Mutating a nanobody against a bacterial phosphotransferase

The target is a bacterial phosphotransferase, or one domain of it: MEEERSGKIIVHVDHDLADLIPGYLANRKKDIAAIKEALDKKDMATIRIIGHSMKGSGGGYGFESITDIGRIMEKAAKENNSEDIYLQMTRLDDYLHRLDIVYE

The starting binder is a nanobody: AVQLQASGGGFVQPGGSLRLSCAASGFTLSRANMGWFRQAPGKEREFVSYIFMRLDLTYYADSVKGRFTISRDNSKNTVYLQMNSLRAEDTATYYCAKNVLLTRLSSPSSYKYWGQGTQVTVSS

Backbone model:
Amino acid sequence: MEEERSGKIIVHVDHDLADLIPGYLANRKKDIAAIKEALDKKDMATIRIIGHSMKGSGGGYGFESITDIGRIMEKAAKENNSEDIYLQMTRLDDYLHRLDIVYE
Amino acid sequence: AVQLQASGGGFVQPGGSLRLSCAASGFTLSRANMGWFRQAPGKEREFVSYIFMRLDLTYYADSVKGRFTISRDNSKNTVYLQMNSLRAEDTATYYCAKNVLLTRLSSPSSYKYWGQGTQVTVSS
């Protein structure tokens, strides 16, 4: 469950997942770069695939916003809606910057 | 306090160029999302461009794409709008704004802090 306090987004994650989290989040940063490059090339198929992947993976770690970003990203790519893609890129970057993980 | 000061407007012939400046204070520009909007008399404020500083990600309204360029100078805490190939329909008061809501970046309601406008008049 995501909880916002003092400009941070607090997510409680099972301690048993702790060694997977840095890699998962690093891949989301790579996704931002990949989406930016795909937009420059008007490659909506790549953006749709990345959005679909984020939609499918975020919930398993409790990153509800990543799931929502992925869902909207996938839809925006199918609709050729570049404004929503730009918005979801900025949402994802902001989320990763503000994320504060508490292991339990 | 957050303050924004837009400047650089003026009178220009069609096909001409102007560069608008938005000097910011009360926050660090390098972590901000900034937009330019414009408003002609009797019309609603219209999105022109935004920049997401952390990714250097820029976005433009279709009506200005290819003619306008948003940029920044973090050492001067200033955002710019370079306007080329100006047309009569670009005549408006231009506003810079600081985004606080990541919902609709082309909507004025996503921006909390607004500069005073600077007038751009394109006429033959």
């Amino acid at each position: 469950m995501e909880e916002e306090r003092s400009g941070k987004i607090i997510v409680h994650v099972d301690h048993d997942l702790a060694d997977l989290i840095p890699g998962y989040l690093a891949n989301r940063k790579k996704d931002i770069a990949a989406i930016k490059e795909a937009l420059d090339k008007k490659d909506m198929a790549t953006i749709r695939i990345i959005g679909h992947s984020m939609k499918g993976s975020g919930g398993g770690y409790g990153f509800e916003s990543i799931t929502d970003i992925g869902r909207i990203m996938e839809k925006a790519a199918k609709e050729n809606n570049s404004e929503d893609i730009y918005l979801q890129m900025t949402r994802l970057d902001d989320y990763l910057h503000r994320l504060d993980i508490v292991y339990e | 306090a957050v303050q924004l000061q837009a400047s650089g407007g003026g009178f220009v012939q069609p096909g001409g160029s102007l560069r608008l400046s938005c000097a910011a204070s009360g926050f660090t520009l390098s972590r901000a999302n900034m937009g330019w909007f414009r408003q002609a008399p009797g019309k609603e404020r219209e999105f022109v461009s935004y920049i997401f500083m952390r990714l250097d990600l820029t976005y433009y309204a279709d009506s200005v794409k290819g003619r306008f360029t948003i940029s920044r100078d973090n050492s001067k805490n200033t955002v710019y709008l370079q306007m080329n190939s100006l047309r009569a329909e670009d005549t408006a008061t231009y506003y810079c704004a600081k985004n606080v809501l990541l919902t609709r970046l082309s909507s004025p309601s996503s921006y909390k802090y607004w500069g005073q406008g600077t007038q751009v008049t394109v006429s033959s």

The site is a helical surface where the target's Ile32, Tyr86, Leu87, Met89 and Thr90 offer packing among charged residues such as Glu83, Asp93 and Asp94. The nanobody meets it with two binding loops, CDR2 and CDR3. All structures, and all judgments of whether binding rises, falls or holds, are computed rather than measured. Numbering runs sequentially along each chain, not by an antibody scheme, and every mutation is in the binder.

In trial 1, introducing Phe52Thr and Arg54Glu into CDR2 decreases predicted affinity. Phe52 rests against the target's Thr90 and Asp93, and Arg54 forms a salt bridge with that aspartate. The variant cannot be placed reliably, but losing the ring and setting acid against acid could both hurt.

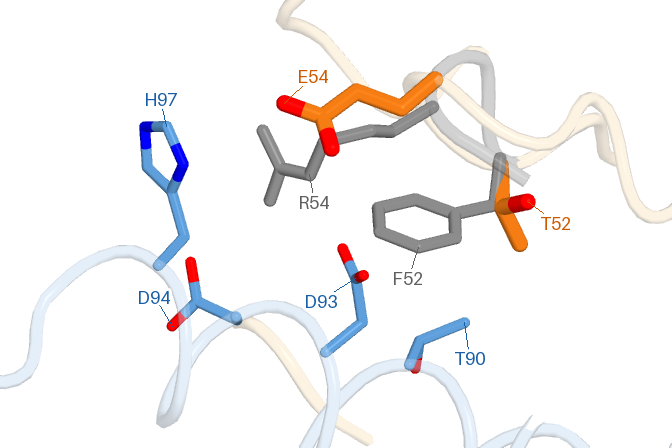
Phe52Thr and Arg54Glu overlaid on the earlier pose, with old side chains gray, new ones orange, and target Thr90, Asp93, Asp94 and His97 blue. Dashes in these pictures mark polar contacts in a single prediction; the text goes by what most predictions agree on, which may be fewer bonds.

In trial 2, computed affinity after Thr58Tyr and Tyr59Asn stands below that of the running best, still the starting design. Thr58 only grazes the target's Tyr86, whereas Tyr59 packs against target Glu83 and Tyr86. No dependable pose emerges, so blaming the lost ring is only an inference.

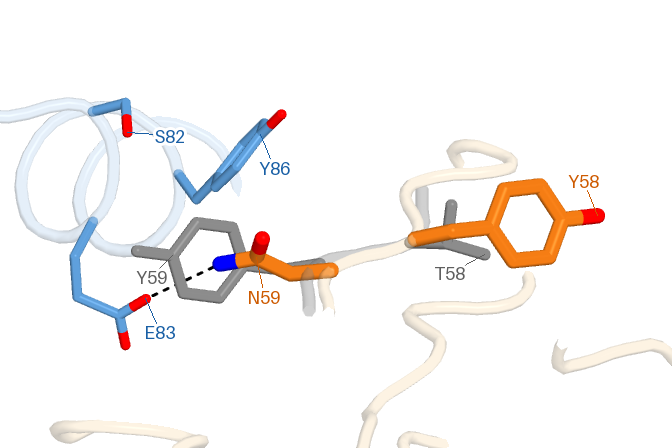
Thr58Tyr and Tyr59Asn beside target Ser82, Glu83 and Tyr86.

The Asn33Val variant of trial 3 is predicted to bind about as well as the running best. In CDR1, Asn33 has no lasting contact, and valine just brushes the target's Thr90. The binder's Ser106 also loses a backbone hydrogen bond to target Glu83. The mutation is not kept.

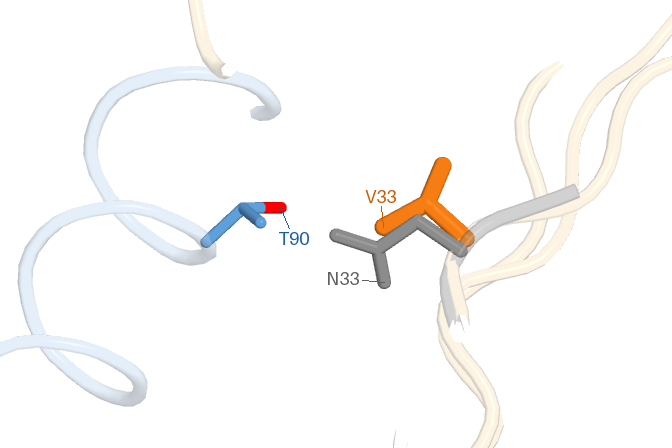
Asn33Val beside target Thr90.

In trial 4, introducing Leu57Gly and Arg104Pro lowers modelled affinity. Leu57 lies against the target's Tyr86 and Met89, while Arg104 hardly reaches target Leu87. Glycine removes a hydrophobic side chain and proline may distort CDR3, but the pose is uncertain and neither effect is isolated.

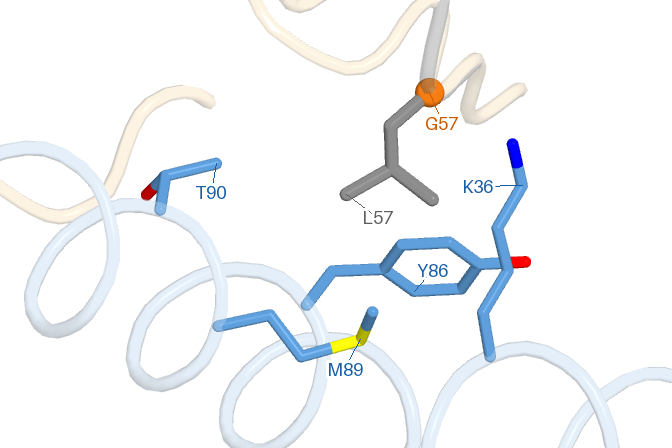
Leu57Gly overlaid on the earlier pose, with target Lys36, Tyr86, Met89 and Thr90.

In trial 5, predicted affinity after Phe52Tyr and Leu101Val stands far above that of the running best, and both are carried forward. Tyr52 keeps the packing on the target's Thr90 and Asp93, and adds hydrogen bonds to target Asp93 and the Asp94 backbone. Contacts with target Tyr86 also grow, although the binder's Leu55 loses some of its own. Position 101 has no stable contact before or after, so the new hydroxyl is the likelier, though unproven, cause.

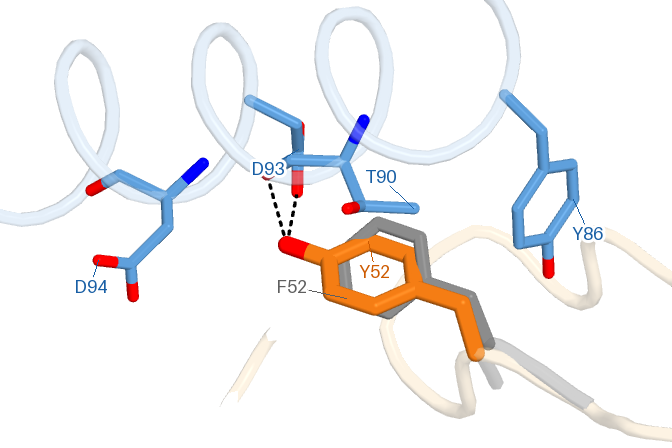
Phe52Tyr among target Tyr86, Thr90, Asp93 and Asp94.

The Leu57Tyr variant of trial 6 is predicted to be a far weaker binder than the running best. Leucine fits against the target's Lys36, Tyr86 and Met89. Tyrosine yields no trustworthy pose, perhaps because its rigid ring is too large for that space.

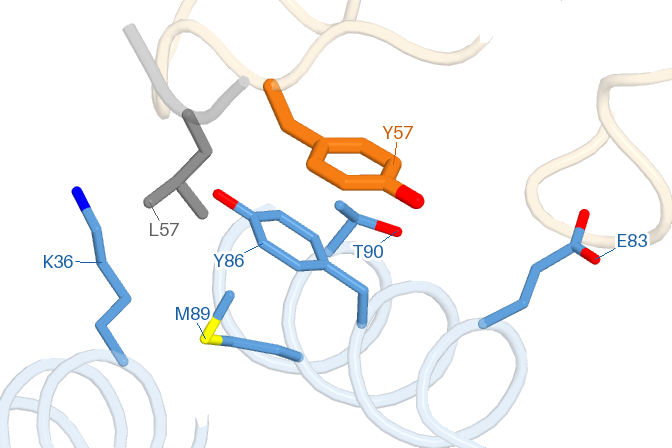
Leu57Tyr near target Lys36, Tyr86 and Met89.

In trial 7, introducing Tyr52Met and Leu57Tyr sharply decreases computed affinity and leaves the pose unresolved. Methionine cannot reproduce the hydroxyl's bonding near the target's Asp93, but Leu57Tyr alone could account for the drop.

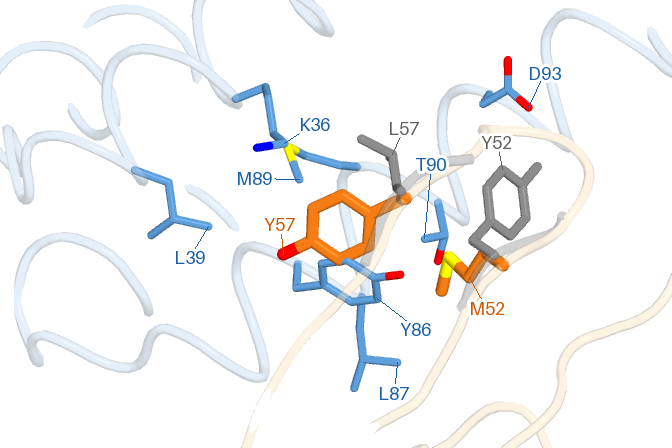
Tyr52Met and Leu57Tyr overlaid on the earlier pose, with target Lys36, Tyr86, Met89, Thr90 and Asp93.

In trial 8, expected affinity after Arg31Ser and Met53Ala stands roughly level with that of the running best. Neither position, in CDR1 and CDR2 respectively, steadily touches the target before or after, which probably explains the tolerance. Neither mutation is kept.

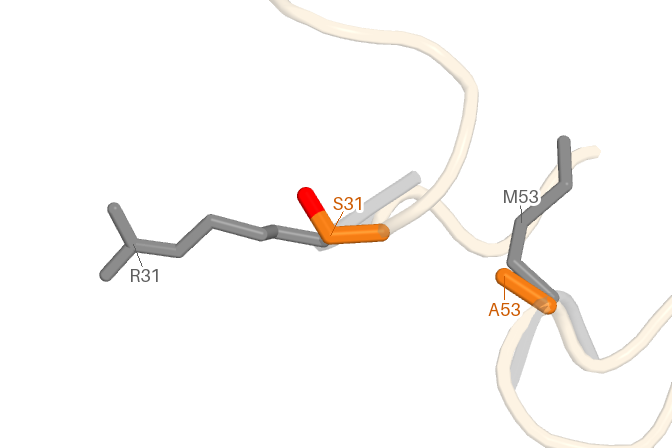
Arg31Ser and Met53Ala, with no target residue near enough to draw.

The Asn33Val variant of trial 9 is predicted to be a far stronger binder, and becomes the running best. Unlike asparagine, valine skims the target's Arg5 and Thr90, and the pose shifts. The binder gives up several contacts with target Tyr86, while its Arg31 and Leu102 reach Arg5 in the target's N-terminal loop. The gain seems to come from this repositioning. The same mutation made little difference before Tyr52 and Val101 were present, so its value depends on the surrounding sequence.

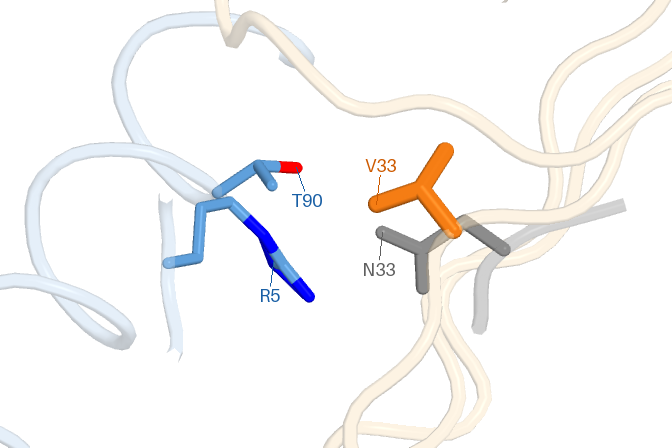
Asn33Val beside target Arg5 and Thr90.

In trial 10, introducing Tyr59Arg reduces predicted affinity. Arginine trades packing on the target's Glu83 for a salt bridge and adds a hydrogen bond to target Tyr86, but the binder's Ser106 loses its bond to that glutamate. An exposed salt bridge may not repay the contacts it displaces.

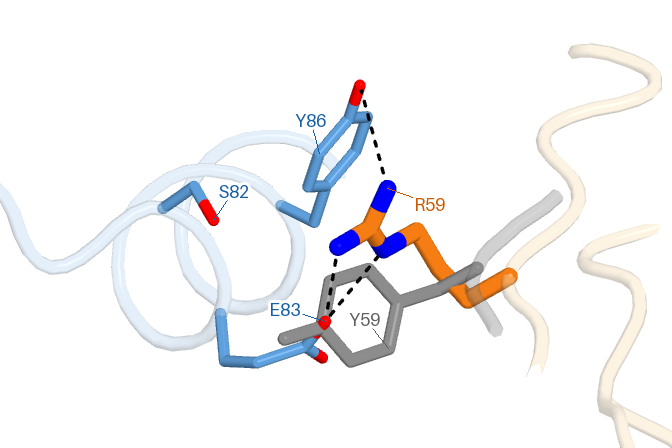
Tyr59Arg beside target Ser82, Glu83 and Tyr86.

In trial 11, modelled affinity after Asn99Trp and Thr103Met in CDR3 falls far below that of the running best. Position 103 stays marginal, while 99 goes from grazing the target's Arg5 to pressing on target Leu87 and Thr90. The binder's Arg31 and Leu102 lose hold of target Arg5, suggesting that tryptophan crowds out more useful contacts.

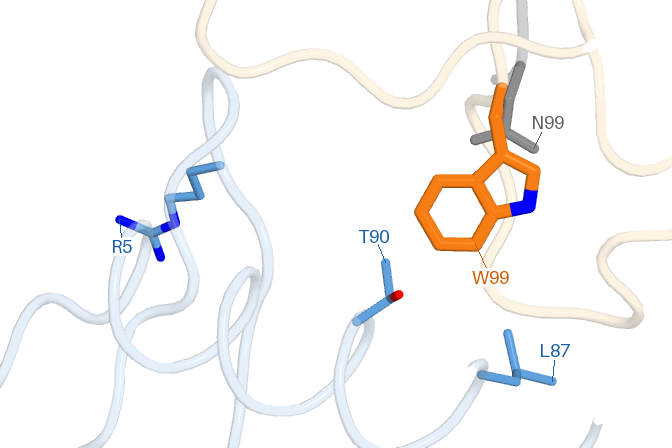
Asn99Trp near target Arg5, Leu87 and Thr90.

The Leu55His and Leu57Tyr variant of trial 12 is computed to be a much weaker binder than the running best. The leucines cover the target's Ile32, Tyr86 and Met89, a largely hydrophobic patch. With no reliable pose, and Leu57Tyr already costly alone, the effect of histidine is unknown.

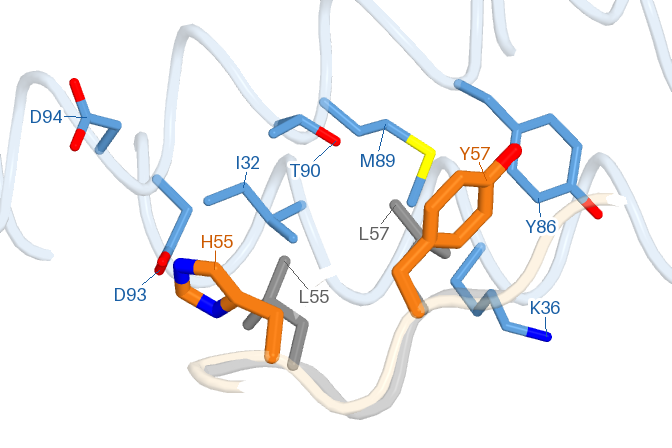
Leu55His and Leu57Tyr overlaid on the earlier pose, with target Ile32, Tyr86, Met89 and Asp93.

In trial 13, introducing Arg54Asn decreases expected affinity. Asparagine hydrogen-bonds to the target's Asp93 and His97 but cannot form arginine's salt bridge, and contacts with target Arg5 disappear too. Positive charge appears to matter here, consistent with trial 1.

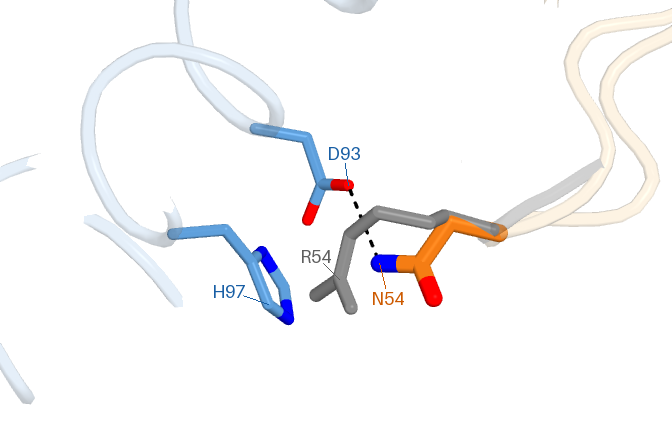
Arg54Asn beside target Asp93 and His97.

In trial 14, predicted affinity after Arg31Ser and Ser106Thr stands above that of the running best, and both are kept. Ser31 gives up the target's His97 but retains the backbone hydrogen bond to target Arg5. Thr106 preserves the bond to target Glu83 and, with its extra methyl, adds packing. The binder's Val100 and Thr103 also engage the target's N-terminal loop. Neither mutation can take sole credit.

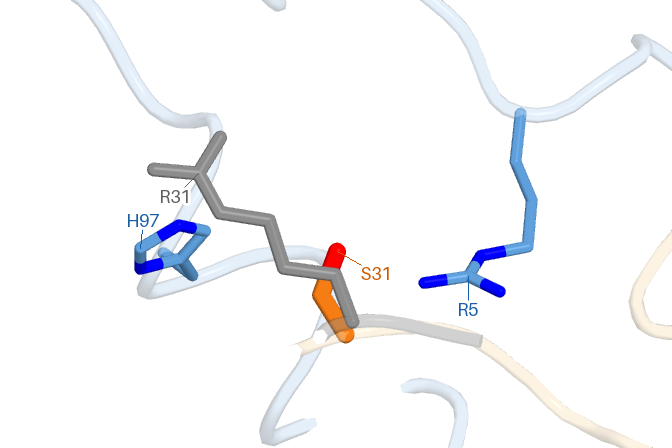
Arg31Ser beside target Arg5 and His97.

The Tyr52Thr and Thr103Lys variant of trial 15 is modelled as a far weaker binder than the running best. Thr52 scarcely reaches the target's Thr90 and loses the hydrogen bonds to target Asp93 and Asp94, while Lys103 forfeits packing on target Glu2. Threonine seems too short to replace tyrosine, though both mutations may contribute.

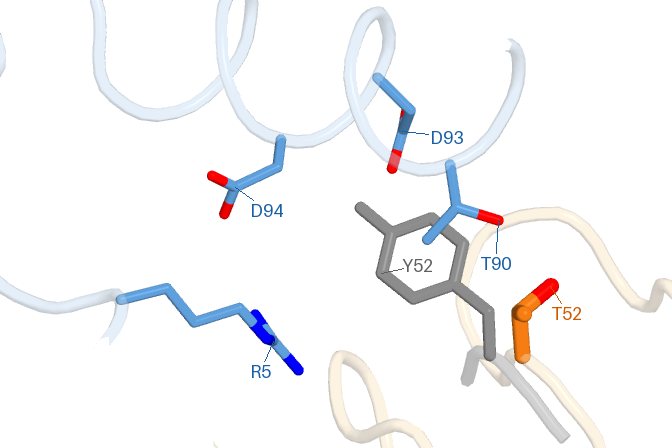
Tyr52Thr near target Arg5, Thr90, Asp93 and Asp94.

In trial 16, introducing Leu55Gly greatly decreases predicted affinity. Leucine packs against the target's Ile32 and Asp93, and its backbone hydrogen-bonds to target Lys36. The variant has no settled pose, but glycine presumably removes that packing and loosens CDR2.

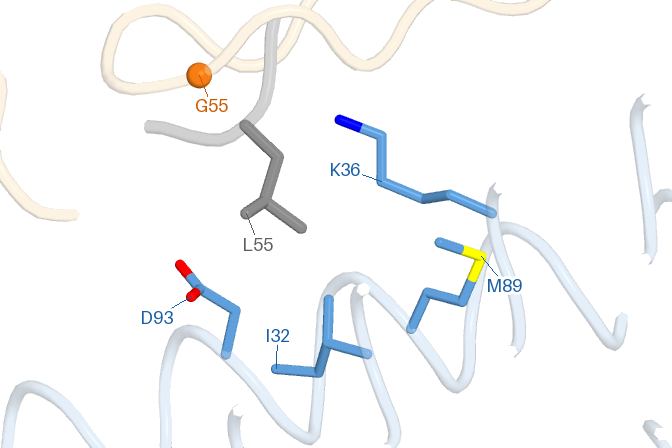
Leu55Gly overlaid on the earlier pose, with target Ile32, Lys36, Met89 and Asp93.

In trial 17, computed affinity after Val33Asn stands far below that of the running best. Valine's light contacts vanish, the binder's Ser31 and Val100 lose their backbone bonds to target Arg5, and earlier contacts with target Tyr86 return. This mirrors trial 9 and supports the idea that valine acts through the pose.

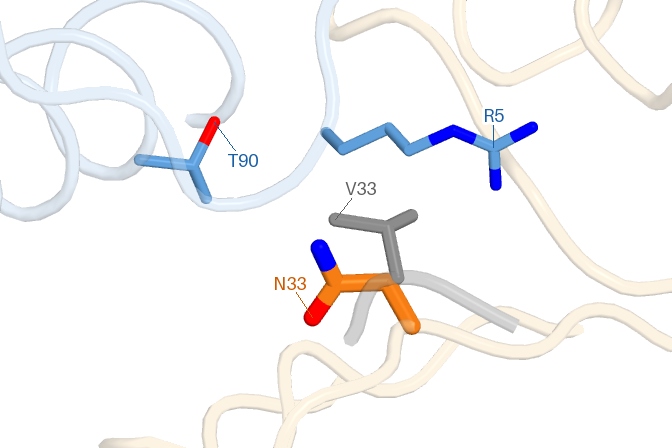
Val33Asn beside target Arg5 and Thr90.

The Met34Gln and Val101Leu variant of trial 18 is predicted to be a weaker binder than the running best. Val101 by now packs against the target's Glu2 and Glu4, which leucine fails to do. Position 34 makes no steady contact either way, but usually faces a nanobody's core, so polar glutamine may also contribute.

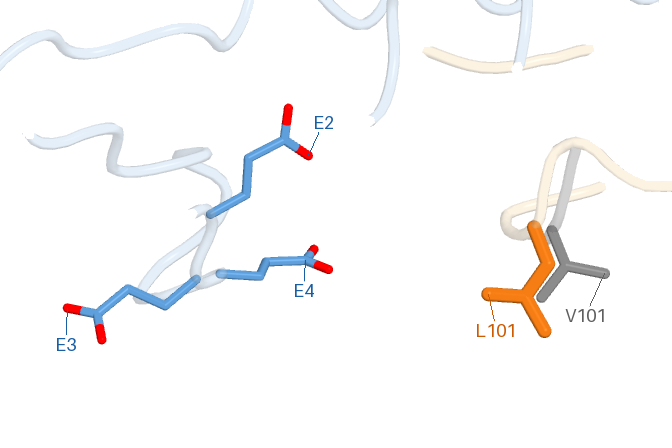
Val101Leu near target Glu2, Glu3 and Glu4.

The overall best is the design from trial 14, predicted to bind far more strongly than the start. It carries Arg31Ser, Asn33Val, Phe52Tyr, Leu101Val and Ser106Thr: AVQLQASGGGFVQPGGSLRLSCAASGFTLSSAVMGWFRQAPGKEREFVSYIYMRLDLTYYADSVKGRFTISRDNSKNTVYLQMNSLRAEDTATYYCAKNVVLTRLTSPSSYKYWGQGTQVTVSS

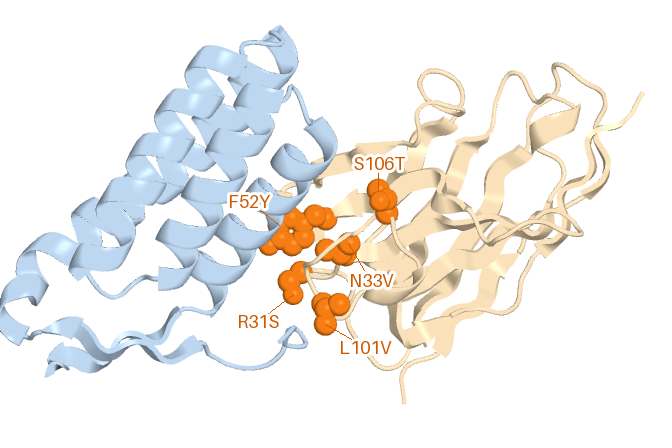
The whole final complex, with the target pale blue, the binder pale orange and the changed side chains as orange spheres.

Against the target's helices, the predictions favor a CDR2 with tyrosine at 52 to pack and hydrogen-bond around target Asp93, arginine at 54 to pair with that charge, leucines at 55 and 57 on the hydrophobic patch, and tyrosine at 59 against target Glu83 and Tyr86. In CDR3, Leu102 and Leu105 add packing, and a hydroxyl at 106 meets target Glu83.

They also favor engaging the target's N-terminal loop, with valine at binder position 33, probably valine at 101, and backbone hydrogen bonds from 31 and 100. They argue against glycine at 55, tyrosine at 57, arginine at 59 and losing the charge at 54. Less certainly, since the mutations came in pairs, they discourage removing the ring at 52 or adding bulk at 99.